# Substitutions in a nanobody against a DUF4031 domain-containing protein

The target is a DUF4031 domain-containing protein.

Target sequence: MAVYVDDMYRHEIGKLGRMKMSHLIADTTEELLAMVREIGVNPKWIQHPGTRDEHFDIAISKRAAAIAAGAIPVTFRQCGAMNKRRKVTGSLGSPTDAIEWLERFVAERRDSRAAAPSAIDSSNATS

Starting nanobody, numbered sequentially along the chain: QVQLVESGGGVVQPGRSLRLSCAASGFTISDILLGWYRQAPGKQRELVARIGRVTGTTNYADSVKGRFTISRDNSKNTMYLQMNSLKPEDTAVYYCAAVDLGPNSPPRWYWGQGTQVTVSS

In silico complex, binder last:
């Protein structure tokens, strides 16, 4: 069971706020809430509670505290891939193969859409 | 002045036990995230066990789960690591660490000087 924190704070996202934030996610809600209590983040700021998109957004100083308290640092791309994998499969899985998993998932989904056209329609034929 | 002093290291045969202690001075450990780290020759320092300041939640490296137990005695300002069923791969210098998480600043780390644990037949 693990808690993960990304490096979103390093990425400029066009419309910059003054706070540089990172995502905090975990295999379970229980682990996520325990981490935020340990590092002094208010649990009410949980995003999308109880769903497969569940996370906190935390400031740089809280990111460092989370790592000190045992969160595993991941990249922004890894975190996004892990979240997508959880949404699709129910599990975050390992950060080490998350990006490859996502690339394969996207490719397979694109191919499946192309290969299975809706049987409908095209009966637009003139007749 | 903040100080952490480890004790309890030594040379033991595989399967035996040791108990490490980390006596803290210059701060009260009840407000501090505490942990044991170790470094074997030629390897990077790794977490062995951590105990939370707020929840009391413990975390262990997979390689030591079920064999090692971290605890604290706030009245003695001392943290412990009970190491049972020791294996040669547990051979390392063991460091206690204290981490002040700070409300709005980066964590401040304090380290002891380390105590050698050697497990050999």

Every structure and binding outcome here is computed, and none comes from a measurement.

## Step 1: Val99Leu/Gly102Arg/Asn104Leu

For binding to the target, Val99Leu/Gly102Arg/Asn104Leu is predicted to be harmful. In the starting design, these CDR3 positions only graze target Ala68, Lys62 and Ser61, respectively. The variant has no reliable pose, so the new side chains cannot be assessed. The starting design remains the incumbent, the best design so far.

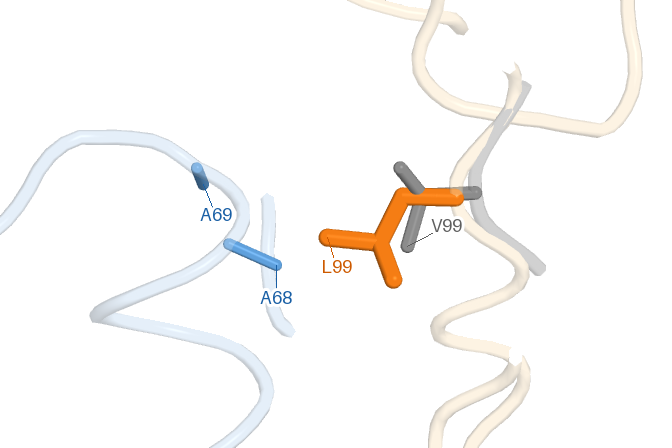
Val99Leu overlaid on the earlier pose, with the old side chain gray, the new one orange, and target Ala68 and Ala69 blue. Dashes in these pictures mark polar contacts in a single prediction; the discussion ignores those that don't recur across predictions.

## Step 2: Leu33Ser/Ser105Asp/Trp109Phe

Engineered into the incumbent, Leu33Ser/Ser105Asp/Trp109Phe loosens predicted binding. Binder Leu33 in CDR1 and Trp109 in CDR3 rest against target Ala69 and Ala68, while binder Ser105 brushes target Ser61. The variant cannot be placed with confidence. Less nonpolar cover for the alanines may be responsible, though no substitution is tested alone.

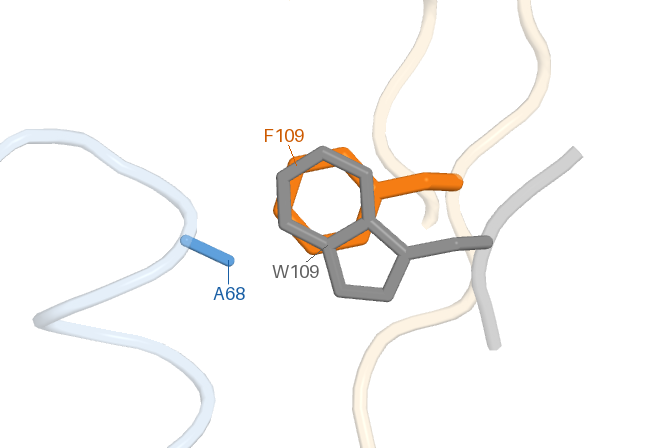
Trp109Phe beside target Ala68.

## Step 3: Arg53Lys/Val54Asn/Pro107Phe

Put simply, Arg53Lys/Val54Asn/Pro107Phe is expected to make this binder stick less tightly. In the incumbent, the backbones of CDR2 residues Arg53 and Val54 hydrogen-bond to target Glu38, and binder Pro107 lies on target Ala64, Ala65 and Ala68. The variant's position is uncertain, but a compact proline plausibly fits that helical surface better than a projecting phenyl ring.

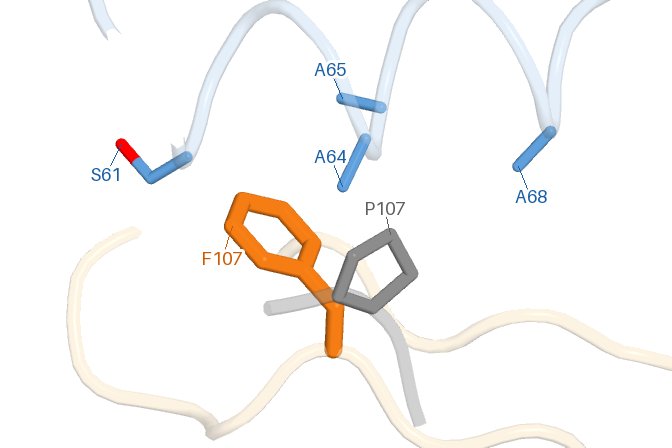
Pro107Phe overlaid on the earlier pose, with target Ser61, Ala64, Ala65 and Ala68.

## Step 4: Arg53Lys/Asn104Thr

For predicted binding, Arg53Lys/Asn104Thr is inconsequential. Binder Lys53 keeps its backbone hydrogen bond to target Glu38 and packs against that residue, but loses arginine's bond to the glutamate's backbone. Binder Thr104 skims target Ser61, as asparagine does. The lost bond appears dispensable, and the incumbent is retained.

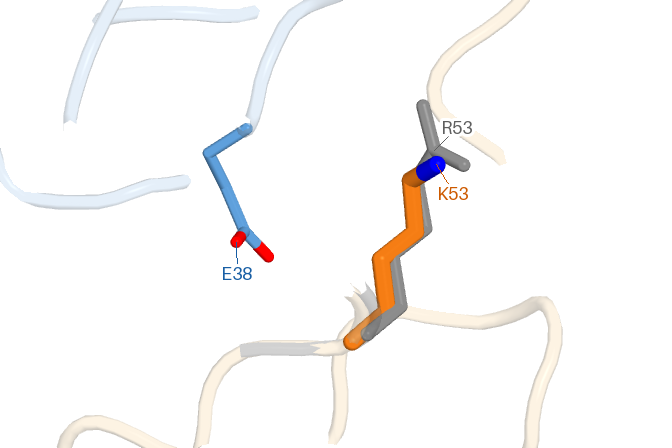
Arg53Lys beside target Glu38.

## Step 5: Leu33Lys/Thr55His/Ser105Thr

Built into the incumbent, Leu33Lys/Thr55His/Ser105Thr weakens modelled binding. Binder Thr55 has only slight contact with target Ala34 and Glu38, as does binder Ser105 with target Ser61. No dependable pose emerges. One possible cost is placing a charge where binder Leu33 covers the methyl group of target Ala69.

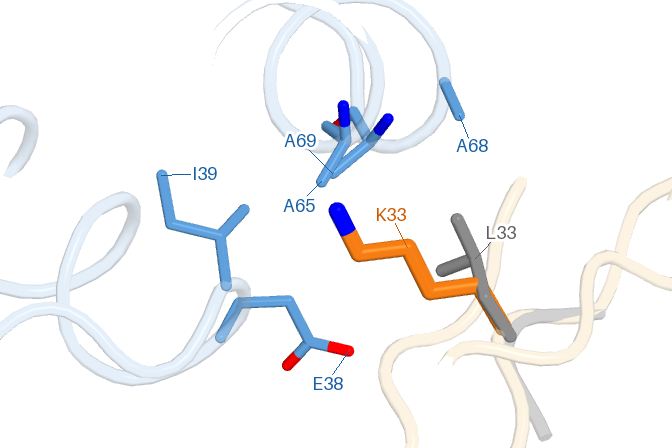
Leu33Lys overlaid on the earlier pose, with target Glu38, Ile39, Ala65, Ala68 and Ala69.

## Step 6: Arg50Gln/Val54His/Gly102Tyr

Arg50Gln/Val54His/Gly102Tyr makes the binder hold less tightly in the prediction. Binder Arg50 lies against target Ala69 and hydrogen-bonds to its backbone, binder Val54 leans on target Glu38, and binder Gly102 grazes target Lys62. Glutamine may be too short to reach that backbone, although without a trustworthy pose this is conjecture.

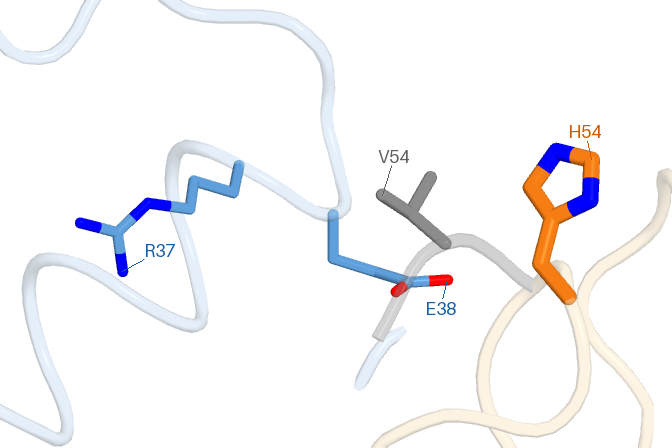
Val54His overlaid on the earlier pose, with target Arg37 and Glu38.

## Step 7: Leu33Phe/Arg53Gly

For binding to the target, Leu33Phe/Arg53Gly is computed to be harmful. The original residues pack against target Ala69 and hydrogen-bond with target Glu38, respectively, and their replacements cannot be located reliably. Phenylalanine may crowd the leucine's site, while glycine may loosen a loop that binds through its backbone.

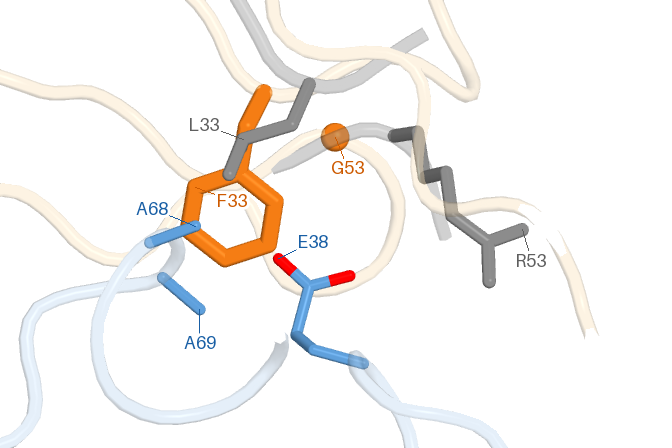
Leu33Phe/Arg53Gly with target Glu38, Ala68 and Ala69.

## Step 8: Gly52Leu/Val54Ile/Trp109Phe

Engineered into the incumbent, Gly52Leu/Val54Ile/Trp109Phe tightens predicted binding. Binder Gly52 scarcely reaches target Glu38, whereas leucine packs against both target Ala34 and Glu38. Binder Ile54 and Phe109 preserve their predecessors' contacts with target Glu38 and Ala68. Elsewhere, binder Arg53 gains a salt bridge to target Glu38, and binder Asn59 a hydrogen bond to target Glu31.

Filling the space beside the glycine is a plausible explanation, but the three substitutions are not separated. All carry forward in the new incumbent.

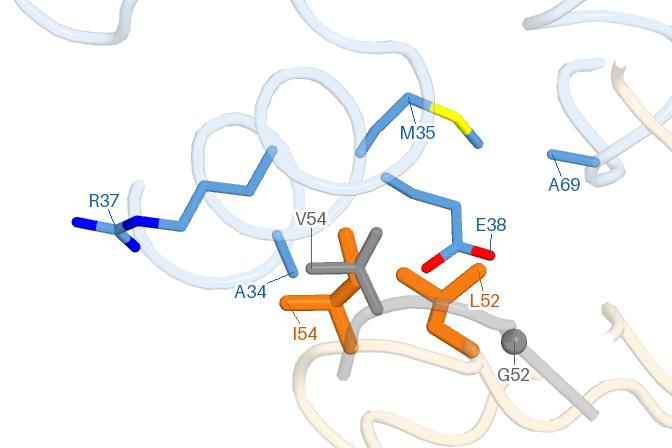
Gly52Leu/Val54Ile with target Ala34, Met35, Arg37, Glu38 and Ala69.

## Step 9: Asn59Arg/Pro107Phe

Put simply, Asn59Arg/Pro107Phe is predicted to make this binder stick far less tightly. Binder Asn59 hydrogen-bonds to target Glu31 and the backbone of target Met1, while binder Pro107 sits on target Ala64 and Ala68. The variant finds no convincing pose, perhaps because both replacements need more room.

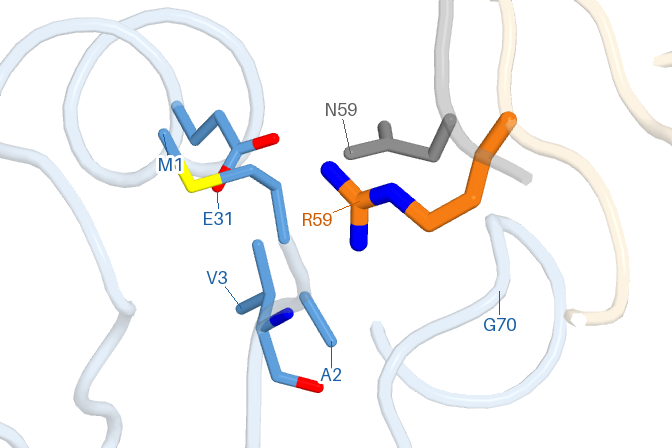
Asn59Arg with target Met1, Ala2, Val3, Glu31 and Gly70.

## Step 10: Arg50Ser/Arg53Ser/Thr55Tyr

For modelled binding, Arg50Ser/Arg53Ser/Thr55Tyr is very harmful. The binder's arginines supply the hydrogen bond to target Ala69 and the salt bridge to target Glu38, and its Thr55 rests on target Ala34. The new contacts are uncertain, but serine lacks arginine's reach and charge, and tyrosine may be too bulky.

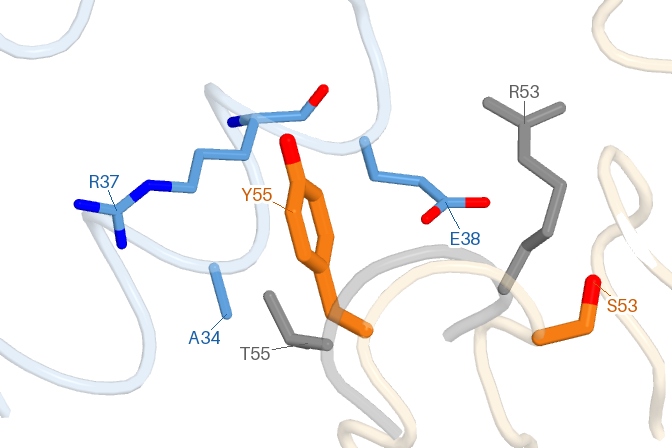
Arg53Ser/Thr55Tyr overlaid on the earlier pose, with target Ala34, Arg37 and Glu38.

## Step 11: Arg53His/Leu101Ile

Added to the incumbent, Arg53His/Leu101Ile greatly loosens predicted binding. Binder Arg53 engages target Glu38, and binder Leu101 nestles among target Glu38, Ile39 and Ala65. The variant has no settled placement. Mostly neutral histidine is a poor salt-bridge partner, and isoleucine branches nearer the backbone than leucine, so either could contribute.

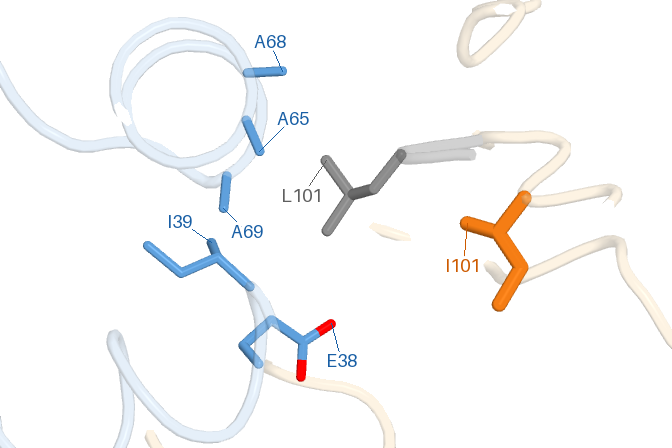
Leu101Ile overlaid on the earlier pose, with target Glu38, Ile39, Ala65, Ala68 and Ala69.

## Step 12: Ile32Tyr/Thr57Leu

Ile32Tyr/Thr57Leu is expected to make the binder stick more tightly. Binder position 32 has no consistent target contact before or after. Binder Thr57 packs against target Ala34, whereas leucine only brushes target Glu31 and Ala34, and the salt bridge and hydrogen bond gained in step 8 disappear. These contacts do not explain the gain. The variant becomes the incumbent.

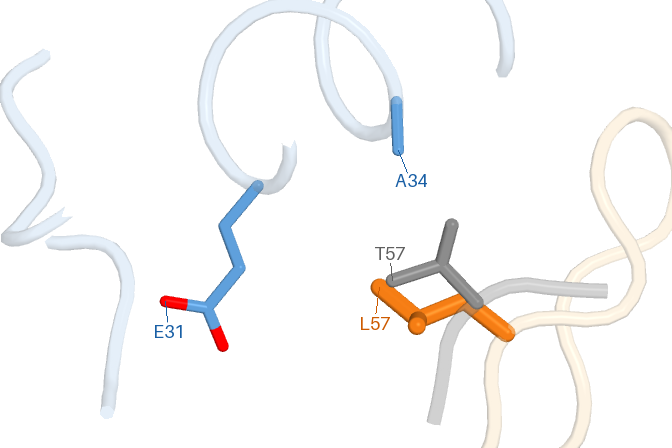
Thr57Leu with target Glu31 and Ala34.

## Step 13: Arg50Tyr/Arg53Lys/Pro103Trp

For binding to the target, Arg50Tyr/Arg53Lys/Pro103Trp is predicted to be severely harmful. In this incumbent, Arg50 hydrogen-bonds to the backbone of target Ala68 and lies against target Ala69 and Gly70. Tyrosine keeps only the last contact. Binder Lys53 retains just its own backbone's bond to target Glu38, and binder position 103 still grazes target Lys62.

Binder Leu33 gains packing with target Glu38, and binder Leu101 with target Ile39 and Ala69, while binder Ile54 loses its packing against target Arg37. Since Arg53Lys is tolerated in step 4, the lost bond at binder position 50 is a reasonable suspect.

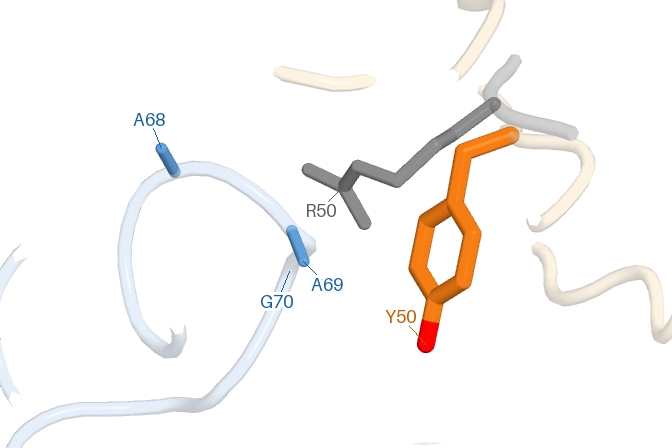
Arg50Tyr with target Ala68, Ala69 and Gly70.

## Step 14: Arg53Lys/Asn59Ser/Arg108Lys

Engineered into the incumbent, Arg53Lys/Asn59Ser/Arg108Lys greatly tightens computed binding. Binder Lys53 again keeps only its backbone bond to target Glu38. Binder Ser59 lightly touches target Met1 where asparagine has no persistent contact, and binder position 108 has none with either side chain.

Binder Leu33 and Leu101 gain packing against target Glu38 and Ile39, respectively, while binder Arg50 and Ile54 lose theirs against target Ala69 and Glu38. The same gains occur in step 13, so they cannot alone explain the result. All three substitutions enter the incumbent.

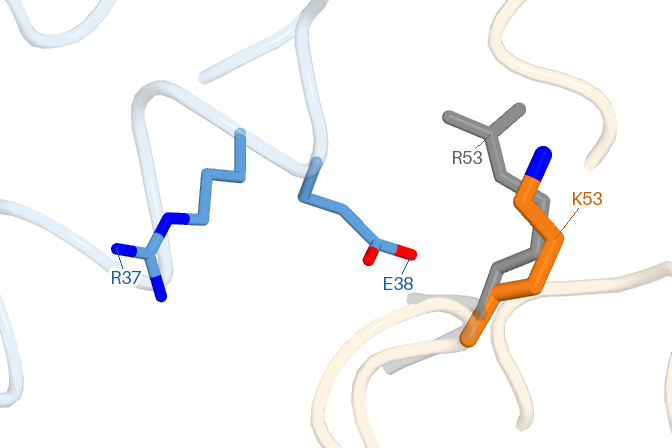
Arg53Lys with target Arg37 and Glu38.

## Step 15: Leu33Tyr/Leu101Ile

Put simply, Leu33Tyr/Leu101Ile is predicted to make this binder stick much less tightly. Both binder leucines meet target Glu38, with the first also covering target Ala69 and the second target Ile39 and Ala65. The variant yields no credible pose, suggesting that this patch depends on side-chain shape as well as hydrophobicity.

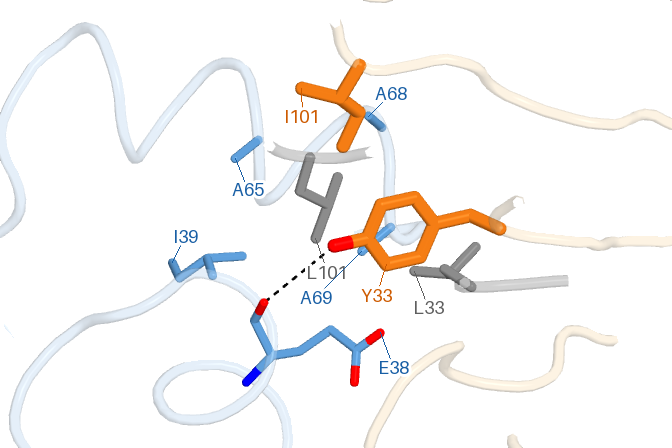
Leu33Tyr/Leu101Ile with target Glu38, Ile39, Ala65, Ala68 and Ala69.

## Step 16: Arg50Lys/Leu101Ile

For predicted binding, Arg50Lys/Leu101Ile is very harmful. Binder Lys50 lies against target Ala69 and Gly70 but lacks arginine's hydrogen bond to the Ala69 backbone. Binder Ile101 merely skims target Glu38, Ile39, Ala65 and Ala69, where leucine packs against the first three. New packing of binder Leu52 and Ser59 against target Met1 does not compensate. Both substitutions look conservative, yet each gives up an interaction.

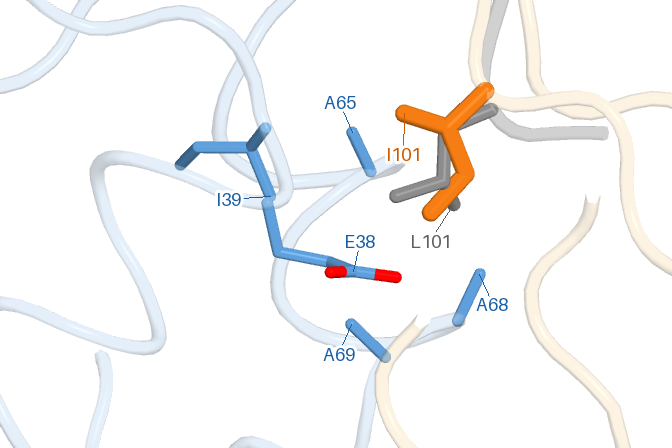
Leu101Ile with target Glu38, Ile39, Ala65, Ala68 and Ala69.

## Step 17: Arg50Trp/Leu57Tyr/Phe109Lys

Built into the incumbent, Arg50Trp/Leu57Tyr/Phe109Lys sharply weakens modelled binding. Binder Trp50 keeps the hydrogen bond to target Ala69 and adds packing against target Gly70. Binder Tyr57 extends leucine's contact with target Glu31 and Ala34 to Met1 and Glu30. Binder Ile54 and Ser59 also gain contacts, with target Glu38 and Met1.

However, binder Lys109 loses phenylalanine's hold on target Ala68, and binder Leu101 no longer packs against target Ile39. These nonpolar losses may outweigh the added contacts.

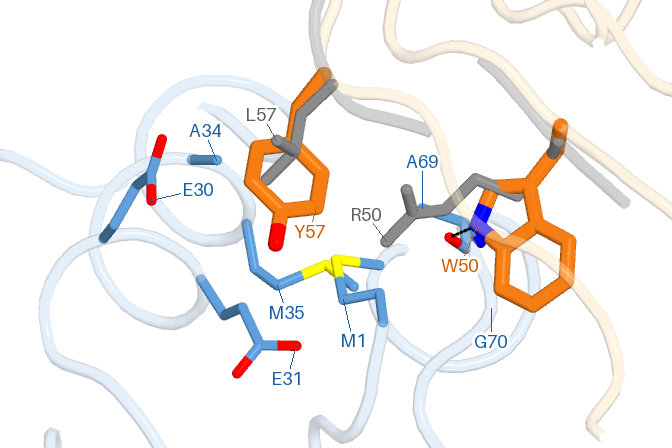
Arg50Trp/Leu57Tyr with target Met1, Glu30, Glu31, Ala34, Met35, Ala69 and Gly70.

## Step 18: Leu33Tyr/Ile54His

Leu33Tyr/Ile54His is expected to make the binder hold far less tightly. Binder Leu33 spans target Glu38 and Ala69, and the backbone of binder Ile54 bonds to that same glutamate. Aromatic rings may disturb this arrangement, but the variant's pose is too uncertain to show how.

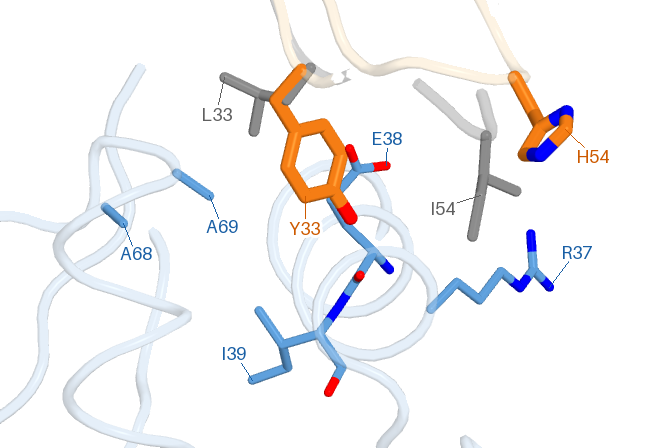
Leu33Tyr/Ile54His overlaid on the earlier pose, with target Arg37, Glu38, Ile39, Ala68 and Ala69.

## The resulting design

The best design overall comes from step 14 and carries Ile32Tyr/Gly52Leu/Arg53Lys/Val54Ile/Thr57Leu/Asn59Ser/Arg108Lys/Trp109Phe. Its predicted binding is far better than that of the starting design, and its interface is modelled with confidence.

Final sequence: QVQLVESGGGVVQPGRSLRLSCAASGFTISDYLLGWYRQAPGKQRELVARILKITGLTSYADSVKGRFTISRDNSKNTMYLQMNSLKPEDTAVYYCAAVDLGPNSPPKFYWGQGTQVTVSS

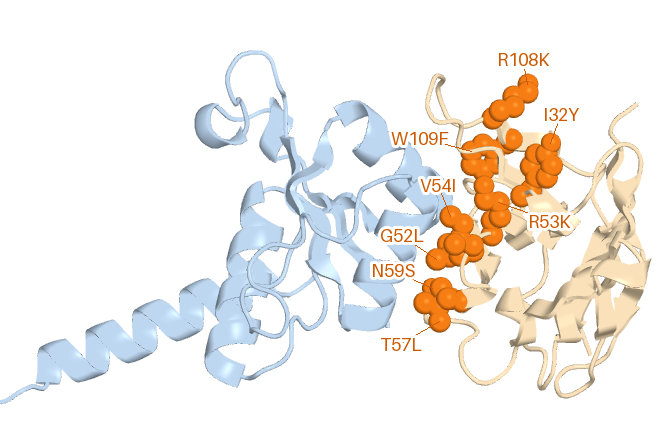
The whole final complex, with the target pale blue, the binder pale orange, and side chains that differ from the start as orange spheres.

## What this target wants from a binder

The predictions favor well-fitted nonpolar side chains over the target's alanine-rich helical surface. Binder Leu33 and Leu101 together cover target Glu38, Ile39, Ala65 and Ala69. Binder Leu52, Thr55 and Leu57 gather around target Ala34. Binder Pro107 lies on target Ala64 and Ala68, and the latter also takes an aromatic ring from binder position 109, phenylalanine in the best design.

The favored polar contacts involve backbone atoms. Binder Arg50 bonds to the backbone of target Ala69, while the backbones of binder positions 53 and 54 bond to target Glu38. Lysine or arginine suits binder position 53, with no salt bridge required, and isoleucine or valine suits position 54.

The predictions disfavor every tested variant that replaces binder Leu33 or Arg50, as well as those with Ile101, Phe107, Lys109, or histidine or asparagine at position 54. Each of these comes with other substitutions, so the warnings rest on combinations and do not establish the cost of any single change.